# Mutating a nanobody against a yeast ferroxidase

The target, a Saccharomycetales ferroxidase: MGSMMSTRFESIASSTTGQNIPESVLNLKQDDYRRLADDTLELISTDLEDFFEDKNILDADVENSAGILTINTTKGIYVINKQPPNKQLWLSSPLSGPKRFDYLDKQWKCMRNNRKLYDILKEEVNQIFGDFQFSEEF

The starting nanobody: QVQLQESGGGLVQAGGSLRLSCAASGNTLGNDWNGWYRQAPGKEREFVAAIVILDIKNYADSVKGRFTISRDNAKNTVYLQMNSLKPEDTAVYYCASIPYDYWGQGTQVTVSS

Predicted starting complex, target first:
């Protein structure tokens, strides 16, 4: 704490490493987290299923089951899963590697670089397949 | 809470092999996501490989087919087998647990031509 009194934005950059978790994350109720996380995974799954079907993409697949969403691509397998103890979503990207997201300002944000899960997935799905948009931001 | 220690780095000629180990203490690796990253001097740290839930493995394009990640949960150890090494693989290699929260101190891999 003492050496970290420089301090407030250090907490965002180090929220999971230094145990400086933002108050809004601490105050998120587990029932609310569950609904938000489940809704997010369902939205991602549904939008990708529709996209693969609409574009007749046969070498990709998405599955959402038991709080684990997987996206099989020619570049590898995306995994997004719930982490209820931390009220997080975790992403493993075959392009950019593992990231974790807190629910901040009504969005899933990576605390290390302030990037949104929405933006990362949109960019990478477009990098692999092109012409993709999510129906909502998350 | 979790400490990670990399080992197995060194100097090797192009085409050679090395096996990196990452030993964890303080927690088990069974439910953790684990990864390897690398950083060459003057460059940003880049993703190399990850092993996550259900033992799903992902690799950066630059290492696919040459590197293999694995883990032994009984030993709390993650491995990176590096084959067909190239000079551009020269970097400090870091292991990580619980995406970006726990990092080792790094192990140097130098590949000479």
């Amino acid at each position: 704490m003492g050496s970290m009194m420089s301090t407030r934005f250090e907490s965002i950059a180090s929220s999971t490493t230094g145990q400086n978790i933002p108050e809004s994350v601490l105050n998120l109720k587990q029932d609310d987290y569950r609904r938000l996380a489940d809704d997010t995974l369902e939205l991602i799954s549904t939008d990708l299923e529709d996209f693969f079907e609409d574009k007749n993409i046969l070498d990709a697949d998405v599955e959402n089951s038991a709080g684990i969403l997987t996206i099989n691509t020619t570049k590898g397998i995306y995994v997004i899963n719930k982490q209820p103890p931390n009220k997080q979503l975790w992403l493993s990207s075959p392009l950019s590697g593992p990231k974790r997201f807190d629910y901040l300002d009504k969005q899933w944000k990576c605390m290390r670089n302030n990037r949104k899960l929405y933006d990362i997935l949109k960019e990478e799905v477009n990098q692999i397949f092109g012409d993709f948009q999510f129906s909502e931001e998350f | 809470q979790v400490q990670l220690q990399e080992s197995g780095g060194g100097l090797v000629q192009a085409g050679g092999s090395l096996r990196l180990s990452c030993a964890a203490s303080g927690n088990t690796l069974g439910n953790d996501w684990n990864g390897w990253y690398r950083q060459a001097p003057g460059k940003e740290r880049e993703f190399v490989a990850a092993i996550v839930i259900l033992d799903i493995k992902n690799y950066a394009d630059s290492v696919k087919g040459r590197f293999t990640i694995s883990r032994d949960n009984a030993k709390n150890t993650v491995y990176l087998q590096m084959n067909s090494l190239k000079p551009e693989d020269t970097a400090v290699y870091y292991c990580a647990s619980i995406p970006y929260d726990y990092w080792g101190q790094g192990t140097q891999v130098t590949v000479s031509s």

The site spanned the target's strands and neighbouring loops. On the strands, target Ile68, Ile77 and Val79 met the nanobody's second binding loop, CDR2, while target Trp90 met CDR1 and CDR3. Nearby, target Pro98 lay against the framework and CDR3, and target Arg100 and Arg112 presented positive charges to CDR3. Numbering is sequential along each chain and follows no antibody scheme.

All structures and binding effects here were computed rather than measured, and they may be mistaken.

## 1. Y100N/D101E

With Y100N/D101E, computed binding stayed about level, and the starting design remained the running best. Binder Tyr100 had rested against target Pro98 and Arg112, hydrogen-bonding to both, whereas Asn100 only grazed target Ile12 and Pro98. Binder Glu101 kept the salt bridge to target Arg100 as the pose shifted. The contacts did not explain why the losses cost so little.

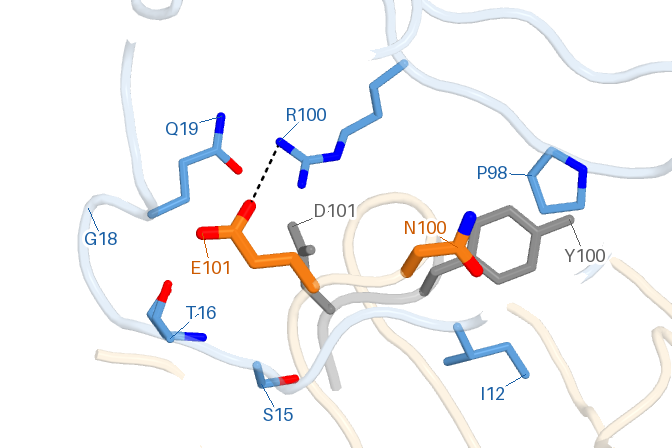
Y100N/D101E near target Thr16, Pro98 and Arg100, with old side chains gray, new ones orange and target residues blue. Here and below, any dashes link polar atoms that lie close in one sampled model; a bond that most other predictions lack is treated as absent in the text.

## 2. V52S/I98E

V52S/I98E sent computed binding sharply down. Binder Val52 had contacted target Val79 and Ser92, and binder Ile98 had leaned on target Trp90. The mutant could not be placed reliably. Both mutations put polar groups where hydrophobic surfaces had met, so either could have been responsible.

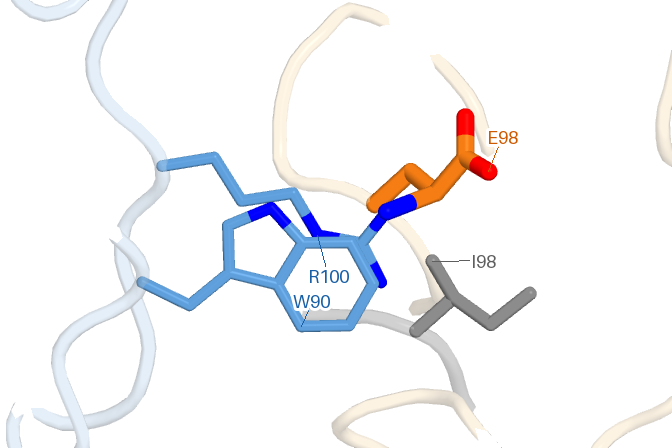
I98E beside target Trp90 and Arg100.

## 3. N58D/Y59W

The modelled interface deteriorated severely with N58D/Y59W, leaving no trustworthy pose. Binder Asn58 had hydrogen-bonded to target Ser92 and the backbone of target Ile77, while binder Tyr59 merely brushed target Pro94. Aspartate resembles asparagine in shape, but its charged side chain cannot donate a hydrogen bond. That may explain the loss, although the bulky tryptophan could also have interfered.

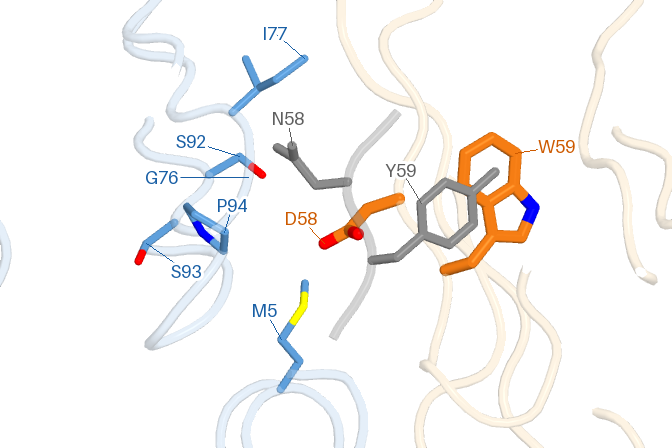
N58D/Y59W near target Ile77, Ser92 and Pro94.

## 4. I56T/N58G

For I56T/N58G, computed binding fell steeply, and no dependable pose emerged. Binder Ile56 had covered target Ile77 and Val79, a hydrophobic patch probably less suited to the smaller, polar threonine. Glycine removed the hydrogen-bonding side chain of binder Asn58 altogether. The two effects could not be separated.

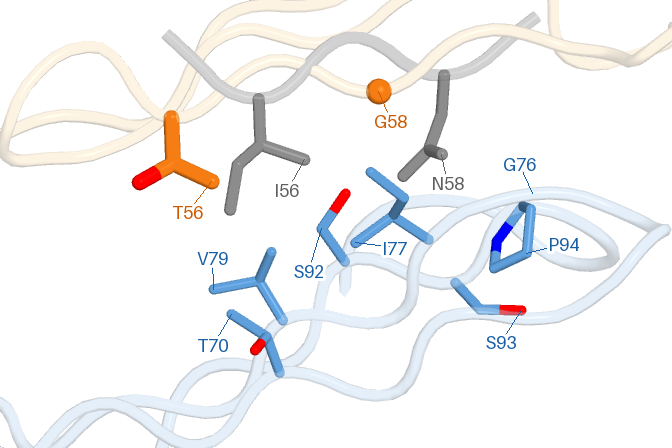
I56T/N58G with target Ile77, Val79, Ser92 and Pro94.

## 5. Y100D

Y100D improved the modelled interface, and this mutant became the running best. In a shifted pose, binder Asp100 gave up the tyrosine's packing and its hydrogen bond to target Pro98, but kept the bond from its own backbone to target Arg112. A negative charge plausibly suited the neighbourhood of target Arg100 and Arg112, since electrostatic attraction does not require direct contact.

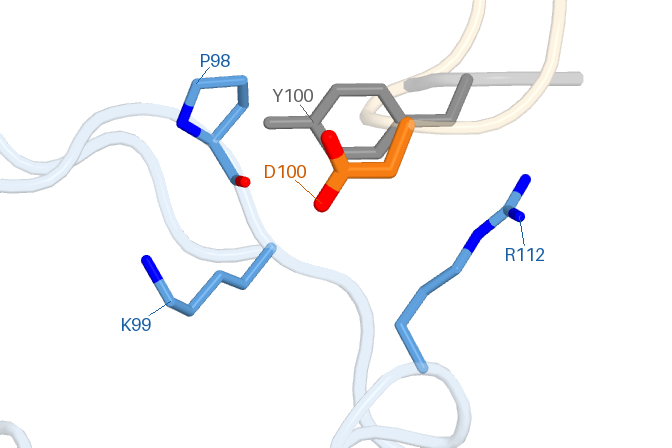
Y100D near target Pro98, Lys99 and Arg112, with the old binder superimposed on the new pose.

## 6. N31D

Adding N31D left computed binding essentially unchanged, so the mutant was set aside. Binder Asn31 had no stable partner, and Asp31 barely reached target Arg8. As the pose moved, binder Leu54 settled against target Ile68, while other contacts disappeared, including a salt bridge between binder Asp101 and target Arg112. These changes may have offset each other.

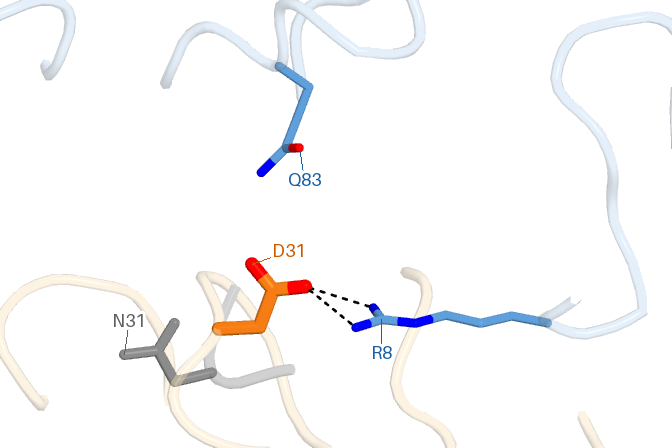
N31D with target Arg8 and Gln83.

## 7. I56L/Y59F

Computed binding went down with I56L/Y59F. Binder Leu56 still met target Val79 but lost target Ile77, while binder Phe59 skimmed target Pro94 as the tyrosine had. Leucine and isoleucine are equal in size but branch differently, so the lost contact suggested that shape mattered at position 56. An effect of Y59F could not be excluded.

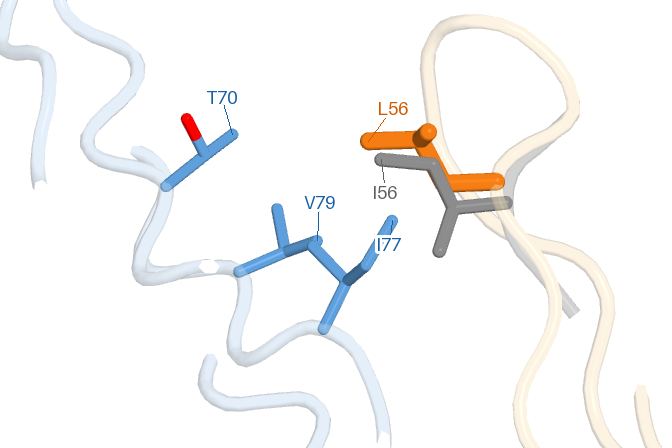
I56L beside target Thr70, Ile77 and Val79.

## 8. L54Y/I56E

L54Y/I56E caused a large drop in computed binding, with no reliable placement of the nanobody. Binder Leu54 had only lightly touched target Ile68. The likelier cause was binder Glu56, because burying a charge against target Ile77 and Val79 would strip away its water without compensation. The tyrosine was not tested alone, however.

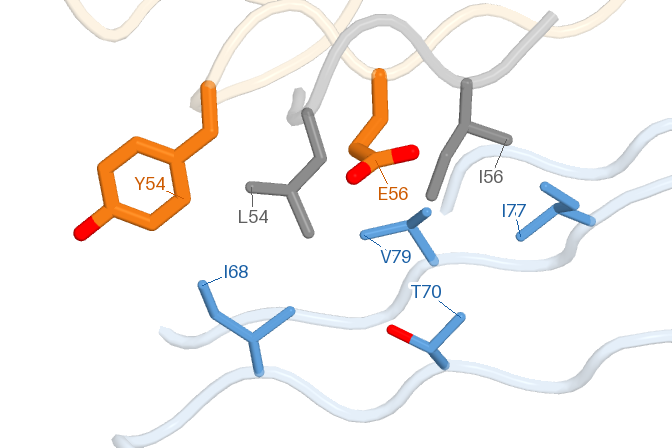
L54Y/I56E near target Ile68, Ile77 and Val79.

## 9. I53R/D101N

Under I53R/D101N, the modelled interface deteriorated. Binder Ile53 had nestled against target Ile68, whereas Arg53 made only glancing contact with target Ile68, Asn81 and Gln83. Neutral Asn101 on the binder lost the aspartate's salt bridges to target Arg100 and Arg112. Lost packing and lost charge pairing were both plausible causes.

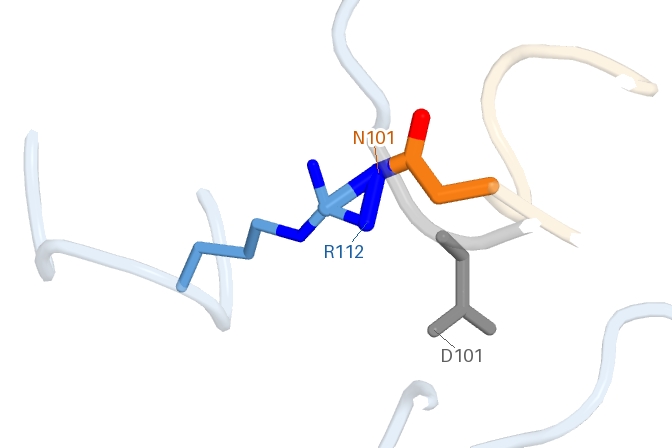
D101N and target Arg112, with the old binder superimposed on the new pose.

## 10. D32G/D101E

D32G/D101E made little difference to computed binding and was not kept. Binder Gly32 lost the aspartate's hydrogen bond to target Gln83, and binder Ile98 slipped off target Trp90. Binder Glu101, however, preserved the salt bridges to target Arg100 and Arg112. Together with mutants 1 and 9, this suggested that charge mattered more than length at position 101.

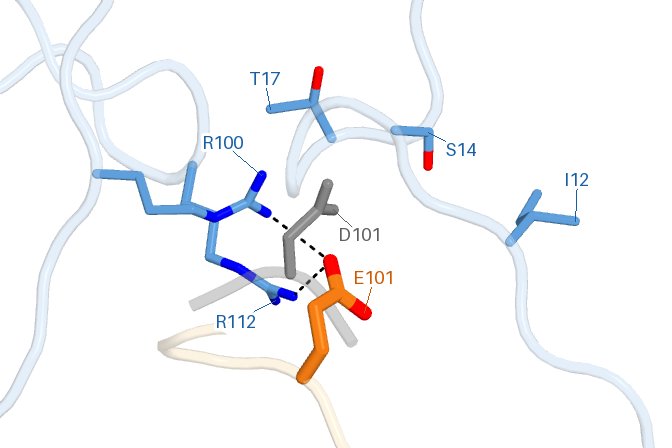
D101E near target Thr17, Arg100 and Arg112.

## 11. L54G/D100T

L54G/D100T lowered computed binding. Binder Gly54 lost the leucine's faint contact with target Ile68, and binder Thr100 lost the backbone hydrogen bond to target Arg112. Packing around target Trp90 and Pro98 also rearranged. Removing a negative charge near the arginines may have hurt, as may the flexibility that glycine brings to a loop.

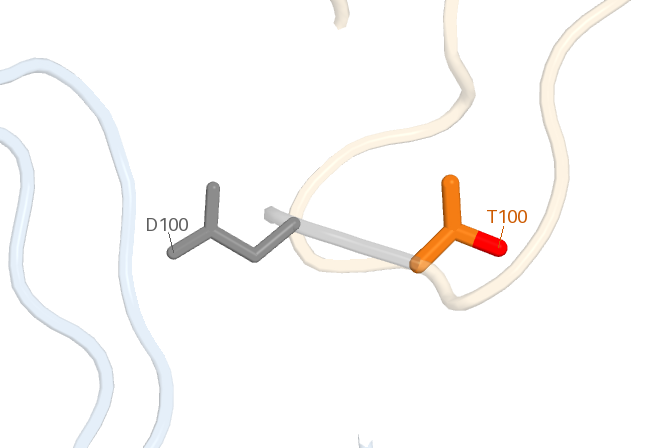
D100T with the old binder superimposed on the new pose and no target residue near enough to draw.

## 12. N58K/Y59A

With N58K/Y59A, computed binding went far down, and the pose became uncertain. Binder Asn58 had bonded to the backbone of target Ile77 and rested on target Pro94, a geometry that a long, charged lysine probably could not reproduce. Alanine also removed the ring of binder Tyr59. Every replacement of Asn58 had accompanied a large loss, though always alongside another mutation.

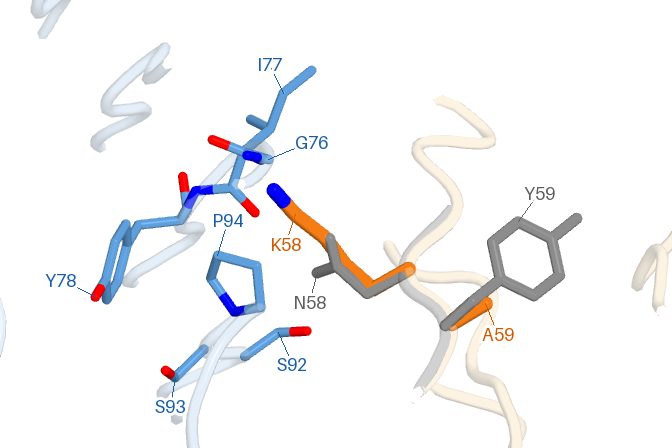
N58K/Y59A superimposed on the earlier design's pose, near target Ile77, Ser92 and Pro94.

## 13. N31D/Y102H

Computed binding went up with N31D/Y102H, and both mutations joined Y100D in the running best. Binder Tyr102 had lain against target Thr16, but neither new residue held a steady contact. In the shifted pose, binder Asp100 traded its backbone hydrogen bond to target Arg112 for packing, and binder Asp101 lost its salt bridge to that arginine. Because N31D alone had been neutral, Y102H probably contributed, alone or in combination. The contacts offered no clear reason for the gain.

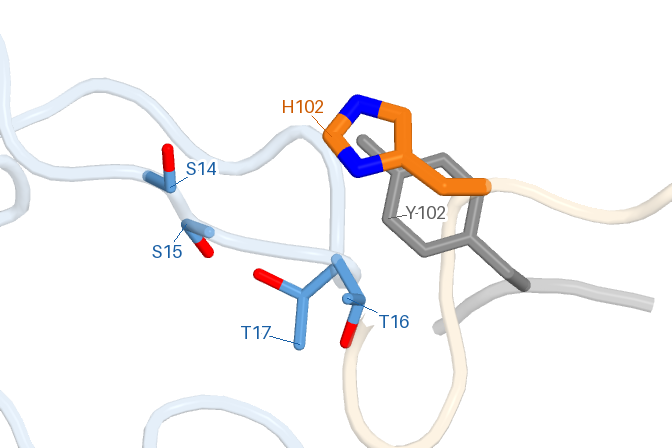
Y102H beside target Ser15, Thr16 and Thr17.

## 14. G30S/I53V

The modelled interface improved with G30S/I53V, and both mutations were carried forward. Binder position 30 had no lasting target contact before or after. Binder Val53 retained the isoleucine's packing against target Ile68 and also met target Asn81. The smaller branched side chain may have fitted more snugly, though Ser30 could have helped indirectly by restraining CDR1.

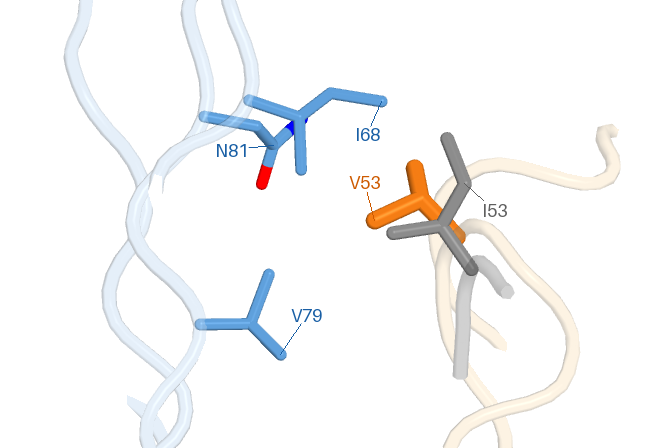
I53V with target Ile68, Val79 and Asn81.

## 15. V53I/H102Y

The double reversion V53I/H102Y brought computed binding down. Binder Ile53 kept target Ile68 but lost target Asn81. Binder Tyr102 regained its contact with target Thr16, where His102 had only grazed target Thr17. The result agreed with mutants 13 and 14 without showing which position mattered more.

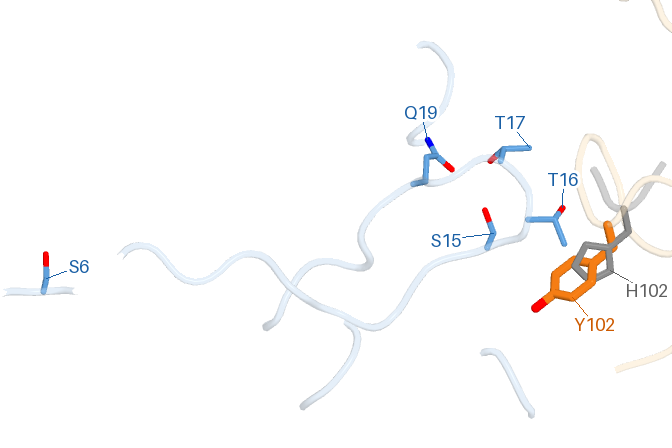
H102Y near target Ser15, Thr16 and Thr17.

## What the predictions favored

Mutant 14 was the best overall, carrying G30S/N31D/I53V/Y100D/Y102H. Its computed binding was far above that of the starting design, and its interface was modelled with confidence.

The final sequence: QVQLQESGGGLVQAGGSLRLSCAASGNTLSDDWNGWYRQAPGKEREFVAAIVVLDIKNYADSVKGRFTISRDNAKNTVYLQMNSLKPEDTAVYYCASIPDDHWGQGTQVTVSS

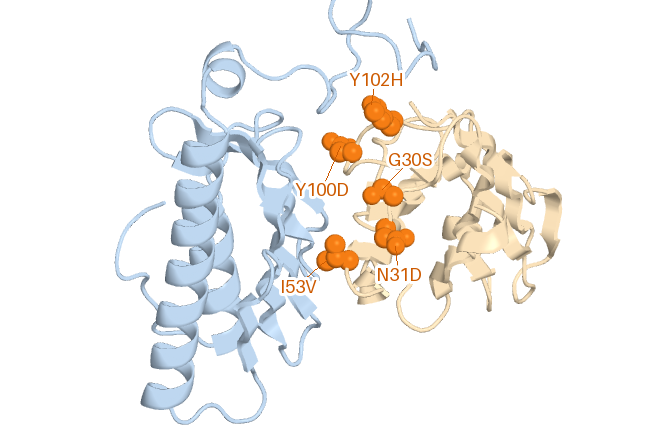
The whole final complex, with the target pale blue, the binder pale orange and side chains that differ from the start as orange spheres.

Over the target's strands, the predictions favored compact, branched hydrophobic side chains: binder Val52 on target Val79, binder Val53 on target Ile68 and Asn81, and binder Ile56 across target Ile77 and Val79. Beside them, they favored the neutral amide of binder Asn58, hydrogen-bonded to target Ser92 and the Ile77 backbone. Binder Trp33, Phe47, Ile98 and Pro99 covered the patch around target Trp90 and Pro98, although of these only Ile98 was ever mutated.

Facing the target's arginines, the predictions favored acids. In the final model, binder Asp100 formed a salt bridge with target Arg112, and binder Asp101 again paired with both Arg100 and Arg112. Glutamate appeared acceptable at binder position 101, and histidine seemed preferable to tyrosine at 102 for reasons that remained unclear.

The changes to avoid, inferred from paired mutations, were polar or charged residues at binder positions 52, 53, 56 and 98, altered branching at 56, replacement of Asn58, and loss of negative charge at 100 or 101.